A nanobody against a GIY-YIG nuclease family protein

The target was a GIY-YIG nuclease family protein from a Deltaproteobacteria bacterium.

Target sequence: MAEGRKRGIYLLLLHLRGPRSIEVGRLGRREFRAGWYLYVGSGMGGVLGRIRRHLRKGKRLRWHIDYLTEVAEVKEVFVKEAEKGEECAVARSLEGELQVIEGFGSSDCRCRGHLFYHPYGEHLRQVSIRALGGGESLKPEEVV

Its site comprised helical residues around E97 and from H123 to R130, together with H118, P119 and Y120 in the adjoining strand and loop. The binder was a nanobody, numbered sequentially rather than by an antibody scheme.

Starting binder: EVQLVESGGGLVQAGGSLRLSCVASGITFGDDLTAWYRQPPGNERDWVATIPKTTIEYADSVKGRFTVSRDNAKNTLYLQMNSLEPEDTATYYCWDLDYRIWGQGTLVTVSS

This is the structural model for those sequences.
């Protein structure tokens, strides 16, 4: 039971079918192009439980990512057991390789952002796998 | 030492063609995911094309005009650019995912 609350980091691969203008909480209004997004997050109180929350529909909007998951479809989840701080390390490693959505999901750290964009999904998927350096690849239905 | 070296850039008139090369040393491209990017003057680096194992994908702005290919015998990635427009002016970079490295770039200038 206690081991079921494993600490970790995760990457959400999301697809947005059409462009959207979204008021993202205190971040303000942001324009999102159609295409693919990669979100880097962590669940230090239980990574699988955090991922399950992201997959639920109709939830209260509390985090930046919640605004995006209301309109974009999570296509794949990459998850790895990890310690605190590895979320930011992964996000920083991506800053040179992917377009960053500035300030998204990074209010508590010095990263440029924890949301990234690419128009081609397979490119972003492969980058996700490499950036995590291990762990599991799960379809949303497999996380249940 | 792992390196990617681009070549083939230069000055070309609108409507013209250029072929860029990216030669890898210290590694073998094989079936690595590789890509071309470009950086127009004063702008951020933009994605141009990606070569995975199966389907090559292109940015909308270059579809039908640009073609990528890989020659594993020469350990070289190519970008064939046809019907060039002034908006294609940029420094062109190749990139390899598995080694997470960039080339130094080759400048393409398209005059009107």
């Amino acid at each position: 039971m206690a081991e079921g609350r494993k600490r970790g980091i995760y990457l959400l691969l999301l697809h947005l079918r059409g462009p959207r203008s979204i008021e993202v909480g205190r971040l303000g209004r942001r324009e999102f192009r159609a295409g693919w997004y990669l979100y880097v997050g962590s669940g230090m109180g239980g990574v699988l439980g955090r991922i399950r929350r992201h997959l639920r529909k109709g939830k209260r909007l509390r985090w930046h990512i919640d605004y995006l998951t209301e309109v974009a479809e999570v296509k794949e989840v990459f998850v790895k057991e990890a310690e605190k701080g590895e979320e930011c390390a992964v996000a920083r490693s991506l800053e040179g390789e992917l377009q960053v959505i500035e300030g998204f999901g990074s209010s508590d750290c010095r990263c440029r952002g924890h949301l990234f964009y690419h128009p081609y999904g397979e490119h972003l998927r492969q980058v996700s796998i490499r950036a995590l350096g291990g762990g599991e690849s799960l379809k949303p239905e497999e996380v249940v | 030492e792992v390196q990617l070296v681009e070549s083939g850039g230069g000055l070309v008139q609108a409507g013209g063609s250029l072929r860029l090369s990216c030669v890898a040393s210290g590694i073998t491209f094989g079936d690595d995911l590789t890509a071309w990017y470009r950086q127009p003057p004063g702008n951020e680096r933009d994605w141009v094309a990606t070569i995975p194992k199966t389907t090559i994908e292109y940015a909308d702005s270059v579809k039908g005009r640009f073609t990528v290919s890989r020659d594993n015998a020469k350990n070289t990635l190519y970008l064939q650019m046809n019907s060039l427009e002034p908006e294609d002016t940029a420094t062109y970079y190749c990139w390899d995912l598995d080694y997470r490295i960039w080339g130094q770039g080759t400048l393409v200038t398209v005059s009107s």

All structures and effects described here were computed, not measured. Each design added substitutions to the working design, the best binder up to that point, and was compared with it.

1. The modeled complex suggested that A35G/L97F greatly loosened binding. Binder A35, in CDR1, had only grazed target H123, while L97, in CDR3, had rested against target Q126, V127 and R130. The variant had no reliable placement on the target, so the effects of a more flexible glycine and a larger ring could not be separated.

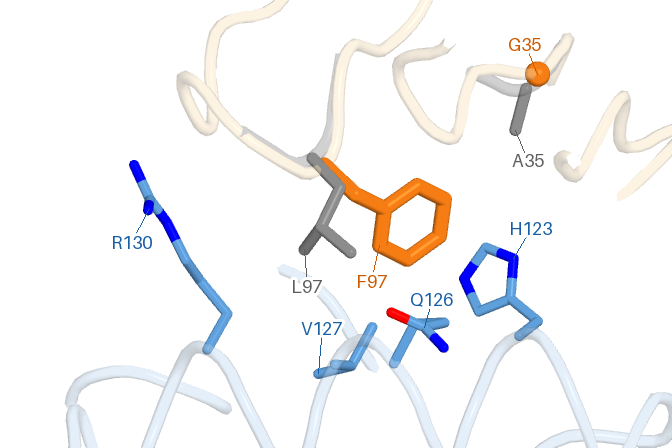
A35G/L97F overlaid on the earlier pose near target H123, Q126, V127 and R130, with old side chains gray, new ones orange and target residues blue. Only one of the repeated predictions is pictured each time, with dashes for its possible hydrogen bonds; only those that persist from model to model count as bonds in the text.

2. Introduced into the working design, E57K/R100T produced a large predicted loss in binding. Binder E57, in CDR2, had lain against target Y120. R100, in CDR3, had formed a salt bridge with target E97 and a hydrogen bond to the backbone of S93. The pair reversed one charge and removed another, and no dependable pose emerged to show which mattered.

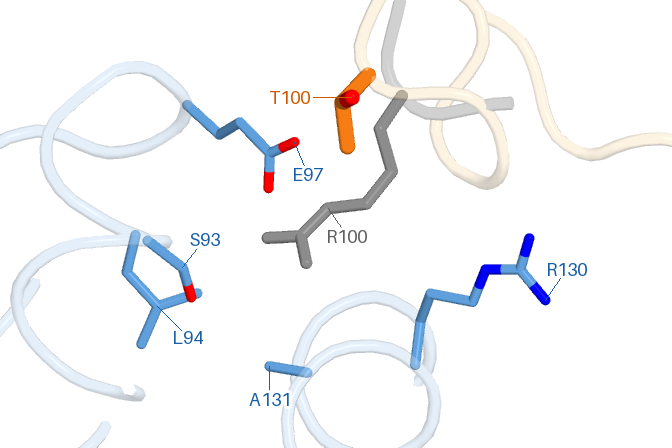
R100T overlaid on the earlier pose near target S93, E97 and R130.

3. With Y99S, predicted affinity rose. Tyrosine and serine alike made only marginal contact with target R130, but binder P52 now packed against target Y120, and R100 against R130. Removing a bulky CDR3 ring may have let other residues settle closer. This became the working design.

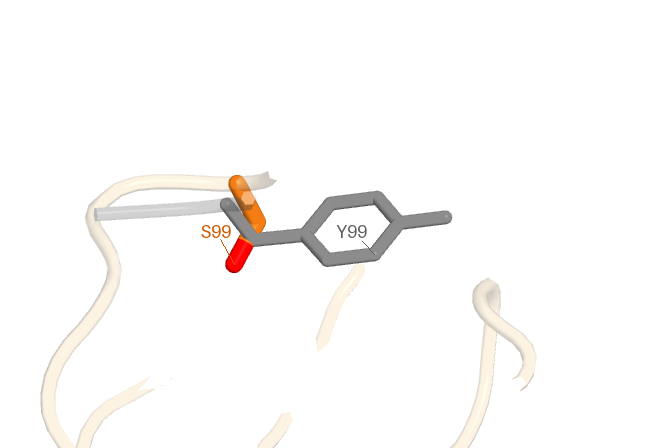
Y99S, with no target residue near enough to be drawn.

4. For the E57Y/R100G variant, the modeled interface bound far worse. Glycine could supply none of the arginine's contacts with target S93, E97 and R130, and may also have made CDR3 floppier. Without a credible pose, the part played by tyrosine near target Y120 remained unclear.

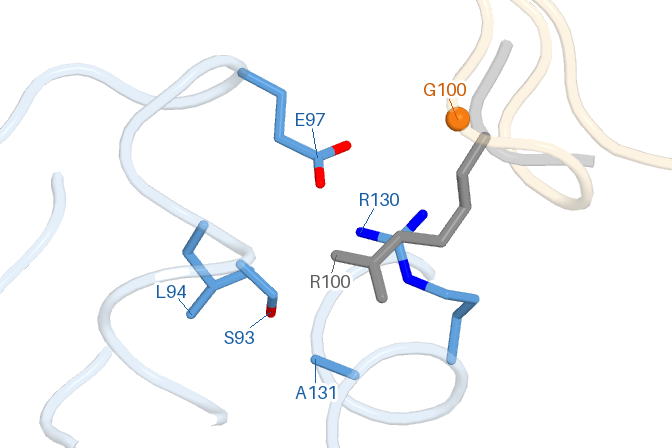
R100G beside target S93, E97 and R130.

5. The E57Y/D98N variant was expected to bind more tightly, and became the working design. Binder Y57 packed against target Y120 as glutamate had, now offering one aromatic ring to another. In CDR3, N98 gave up aspartate's salt bridge to target R130 but hydrogen-bonded to it. Binder W102 gained contact with target E97, while W47, P52 and T55 lost contacts with Y120. Neither substitution could yet be credited, although the result cast suspicion on R100G in design 4.

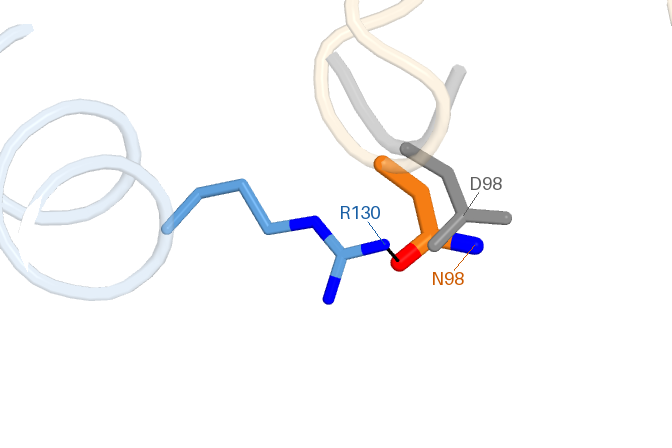
D98N beside target R130.

6. Modeling suggested that R100L greatly weakened binding. The arginine had hydrogen-bonded to target S93, paired with E97 and lain along R130 and A131. A branched hydrocarbon may have fitted poorly among these largely polar neighbors, but no trustworthy pose was available to confirm this.

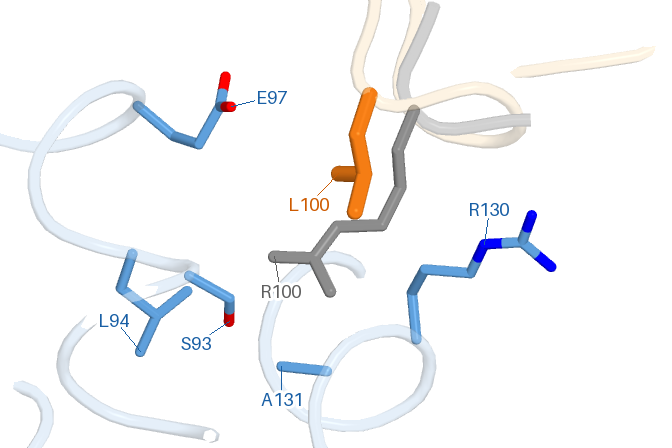
R100L beside target S93, E97, R130 and A131.

7. T50V brought a large predicted loss in binding and left the pose uncertain. Binder T50, in CDR2, had packed against target Y120 and H123 and hydrogen-bonded to the histidine. Valine has nearly the same shape, with a methyl replacing the hydroxyl, so the missing hydrogen bond was the likely cause.

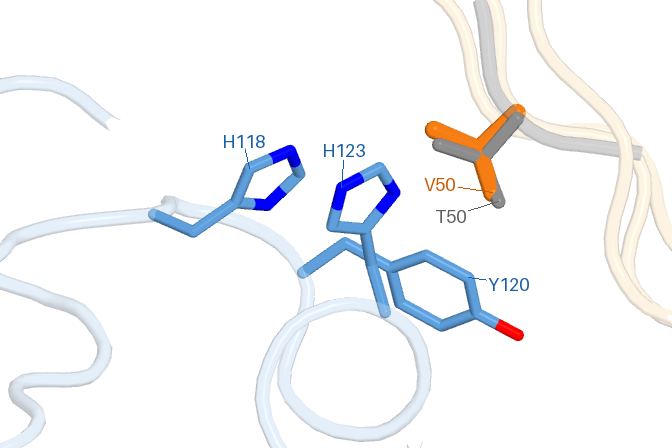
T50V overlaid on the earlier pose near target H118, Y120 and H123.

8. With R100A, predicted affinity held about steady, and the working design was retained. Alanine touched target R130 but lost the bonds to S93 and E97. Binder W95 gained packing against target H123, while L97 and N98 lost contacts with R130. The salt bridge therefore seemed dispensable. Alanine perhaps avoided both the awkward bulk of leucine and the flexibility of glycine.

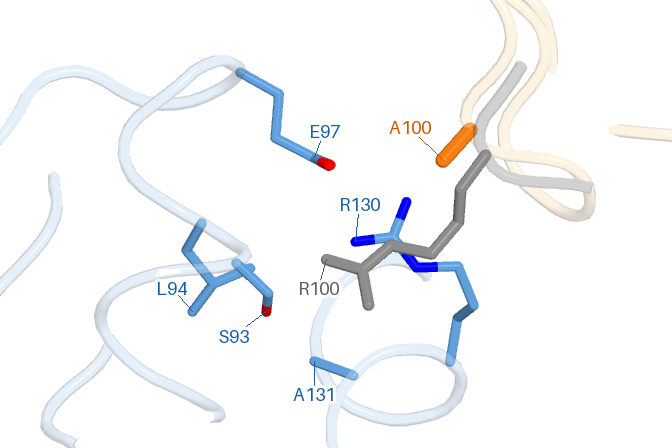
R100A beside target S93, E97 and R130.

9. For the N98W variant, the computed interface bound much worse. Asparagine's hydrogen bond to target R130 gave way to packing by the indole. Although tryptophan often stacks well with arginine, this position appeared to prefer a small polar group.

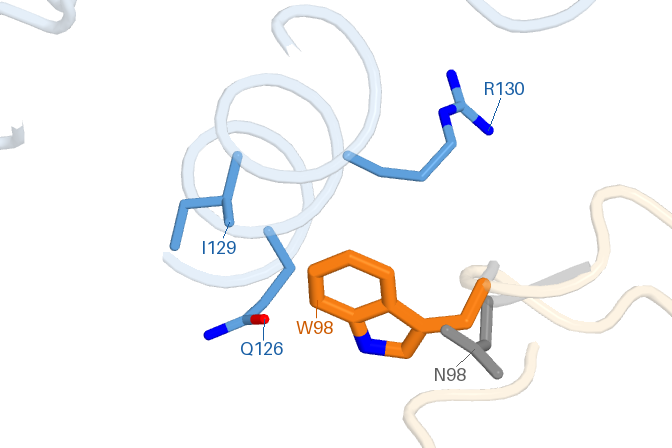
N98W beside target Q126, I129 and R130.

10. The N98D variant was expected to bind about as tightly as the working design, which kept N98. Aspartate restored the salt bridge to target R130, with a backbone hydrogen bond, yet brought no clear benefit. Since this reversed half of design 5, that earlier gain probably came from E57Y.

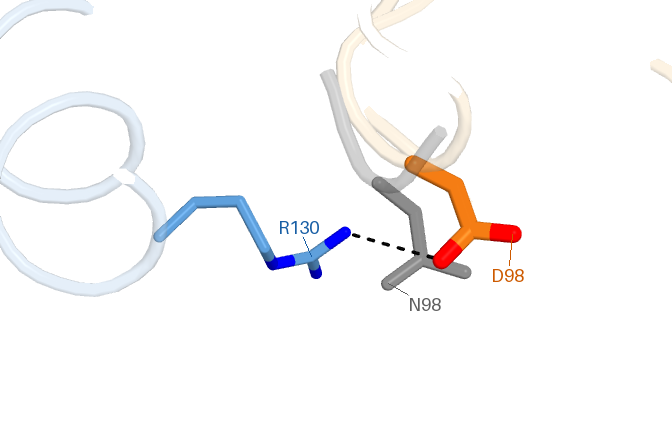
N98D beside target R130.

11. The modeled complex suggested that P52L greatly tightened binding. In CDR2, proline had scarcely reached target Y120, whereas leucine packed against Q126. Binder W47 regained contact with Y120, and K63 and the backbone of Y58 formed hydrogen bonds to it. T50 lost its packing there, and N98 lost a hydrogen bond to target R130. Leucine's longer reach and freer backbone may have reseated the loop. This became the working design.

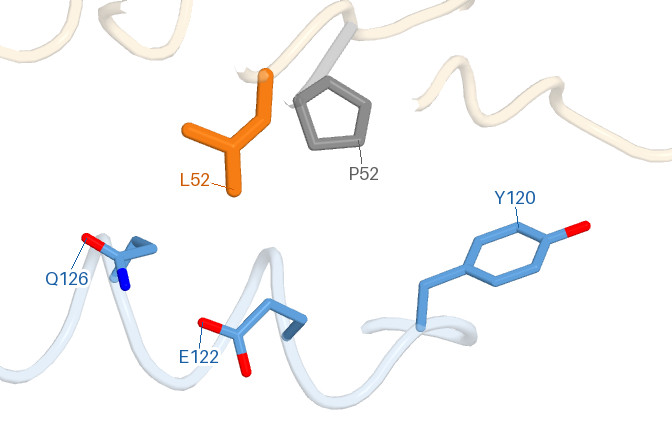
P52L beside target Y120, E122 and Q126.

12. Introduced into this working design, L97S/R100Y produced a large predicted loss in binding. Serine removed much of the hydrocarbon that had covered target Q126, V127 and R130, while tyrosine put a rigid ring where arginine had reached S93 and E97. Either could have been responsible, and the variant could not be placed with confidence.

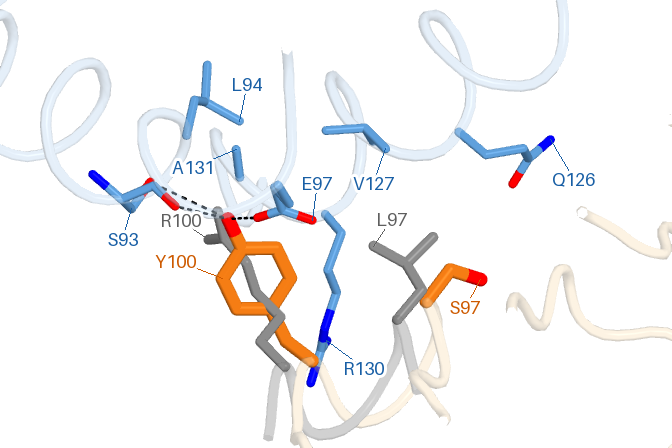
L97S/R100Y beside target S93, E97, Q126, V127 and R130.

13. With Y57H/L97Y, predicted affinity fell steeply. Binder H57 still packed against target Y120. Y97 kept leucine's three partners and added hydrogen bonds involving the backbone at target Q126 and R130. Elsewhere, binder Y37 switched from target E97 to H118, E44 lost its salt bridge with R112, and Y58 lost its bond to Y120. New packing by T50 and W95 apparently did not compensate, and neither substitution could be singled out.

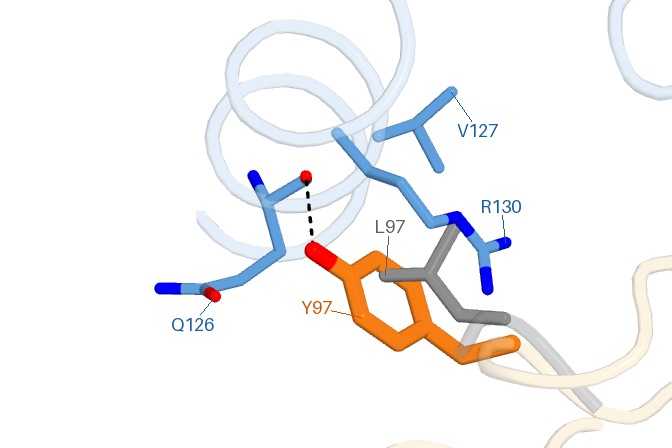
L97Y beside target Q126, V127 and R130.

14. For the L97F variant, the modeled interface bound far worse. Phenylalanine still covered target Q126, V127 and R130, and its backbone bonded to R130. Binder T50 regained packing against target Y120, but Y58 and K63 lost their hydrogen bonds to it, and N98 lost its backbone bond to R130. The ring may have shifted the whole binder, a plausible contributor to designs 1 and 13 as well.

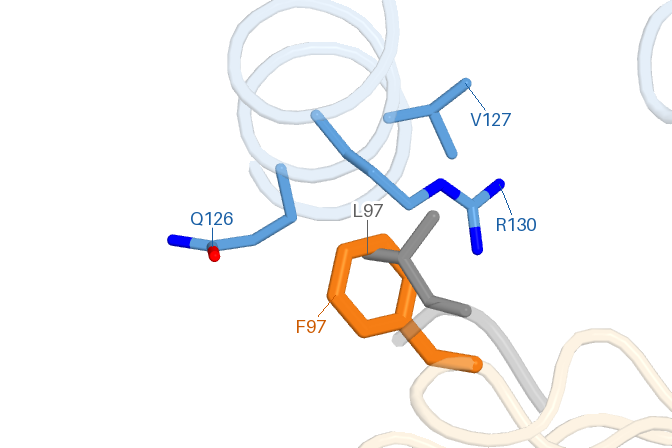
L97F beside target Q126, V127 and R130.

15. The T50I/L97I variant was expected to bind much more weakly. Binder I50 packed against target H123 without the hydrogen bond, echoing T50V, while I97 kept leucine's partners. L52 gained contact with target E122 and N98 a bond to R130, but L33 left Q126, and Y58 and K63 again released Y120. The missing hydroxyl was a likely factor, though the branching of I97 could also have mattered.

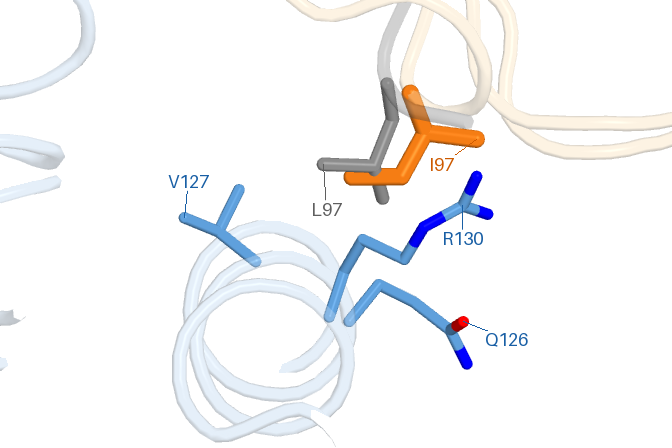
L97I beside target Q126, V127 and R130.

The best binder overall was design 11, carrying P52L/E57Y/D98N/Y99S. Its modeled interface was confident, and it was predicted to bind far better than the starting nanobody.

Final binder: EVQLVESGGGLVQAGGSLRLSCVASGITFGDDLTAWYRQPPGNERDWVATILKTTIYYADSVKGRFTVSRDNAKNTLYLQMNSLEPEDTATYYCWDLNSRIWGQGTLVTVSS

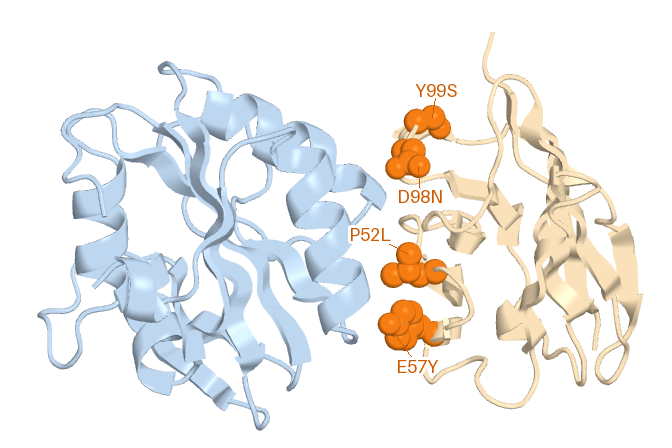
The final complex, with the target pale blue, the binder pale orange and the substituted side chains as orange spheres.

Against this target, the predictions favored a hydroxyl at binder position 50 for target H123, leucine at 52 against Q126, and leucine at 97 across Q126, V127 and R130. Target Y120 was best surrounded by binder W47 and Y57, with hydrogen bonds from Y58 and K63. Binder Y37, W95 and W102 met target E97, though these were never varied. Small polar residues suited binder positions 98 and 99, and position 100 accepted arginine or alanine, so neither CDR3 salt bridge appeared essential.

The predictions disfavored a purely hydrocarbon side chain at binder position 50, an aromatic ring at 97, tryptophan at 98, and leucine or probably glycine at 100. Keeping or adding local contacts did not ensure better predicted binding when hydrogen bonds elsewhere in the interface were lost.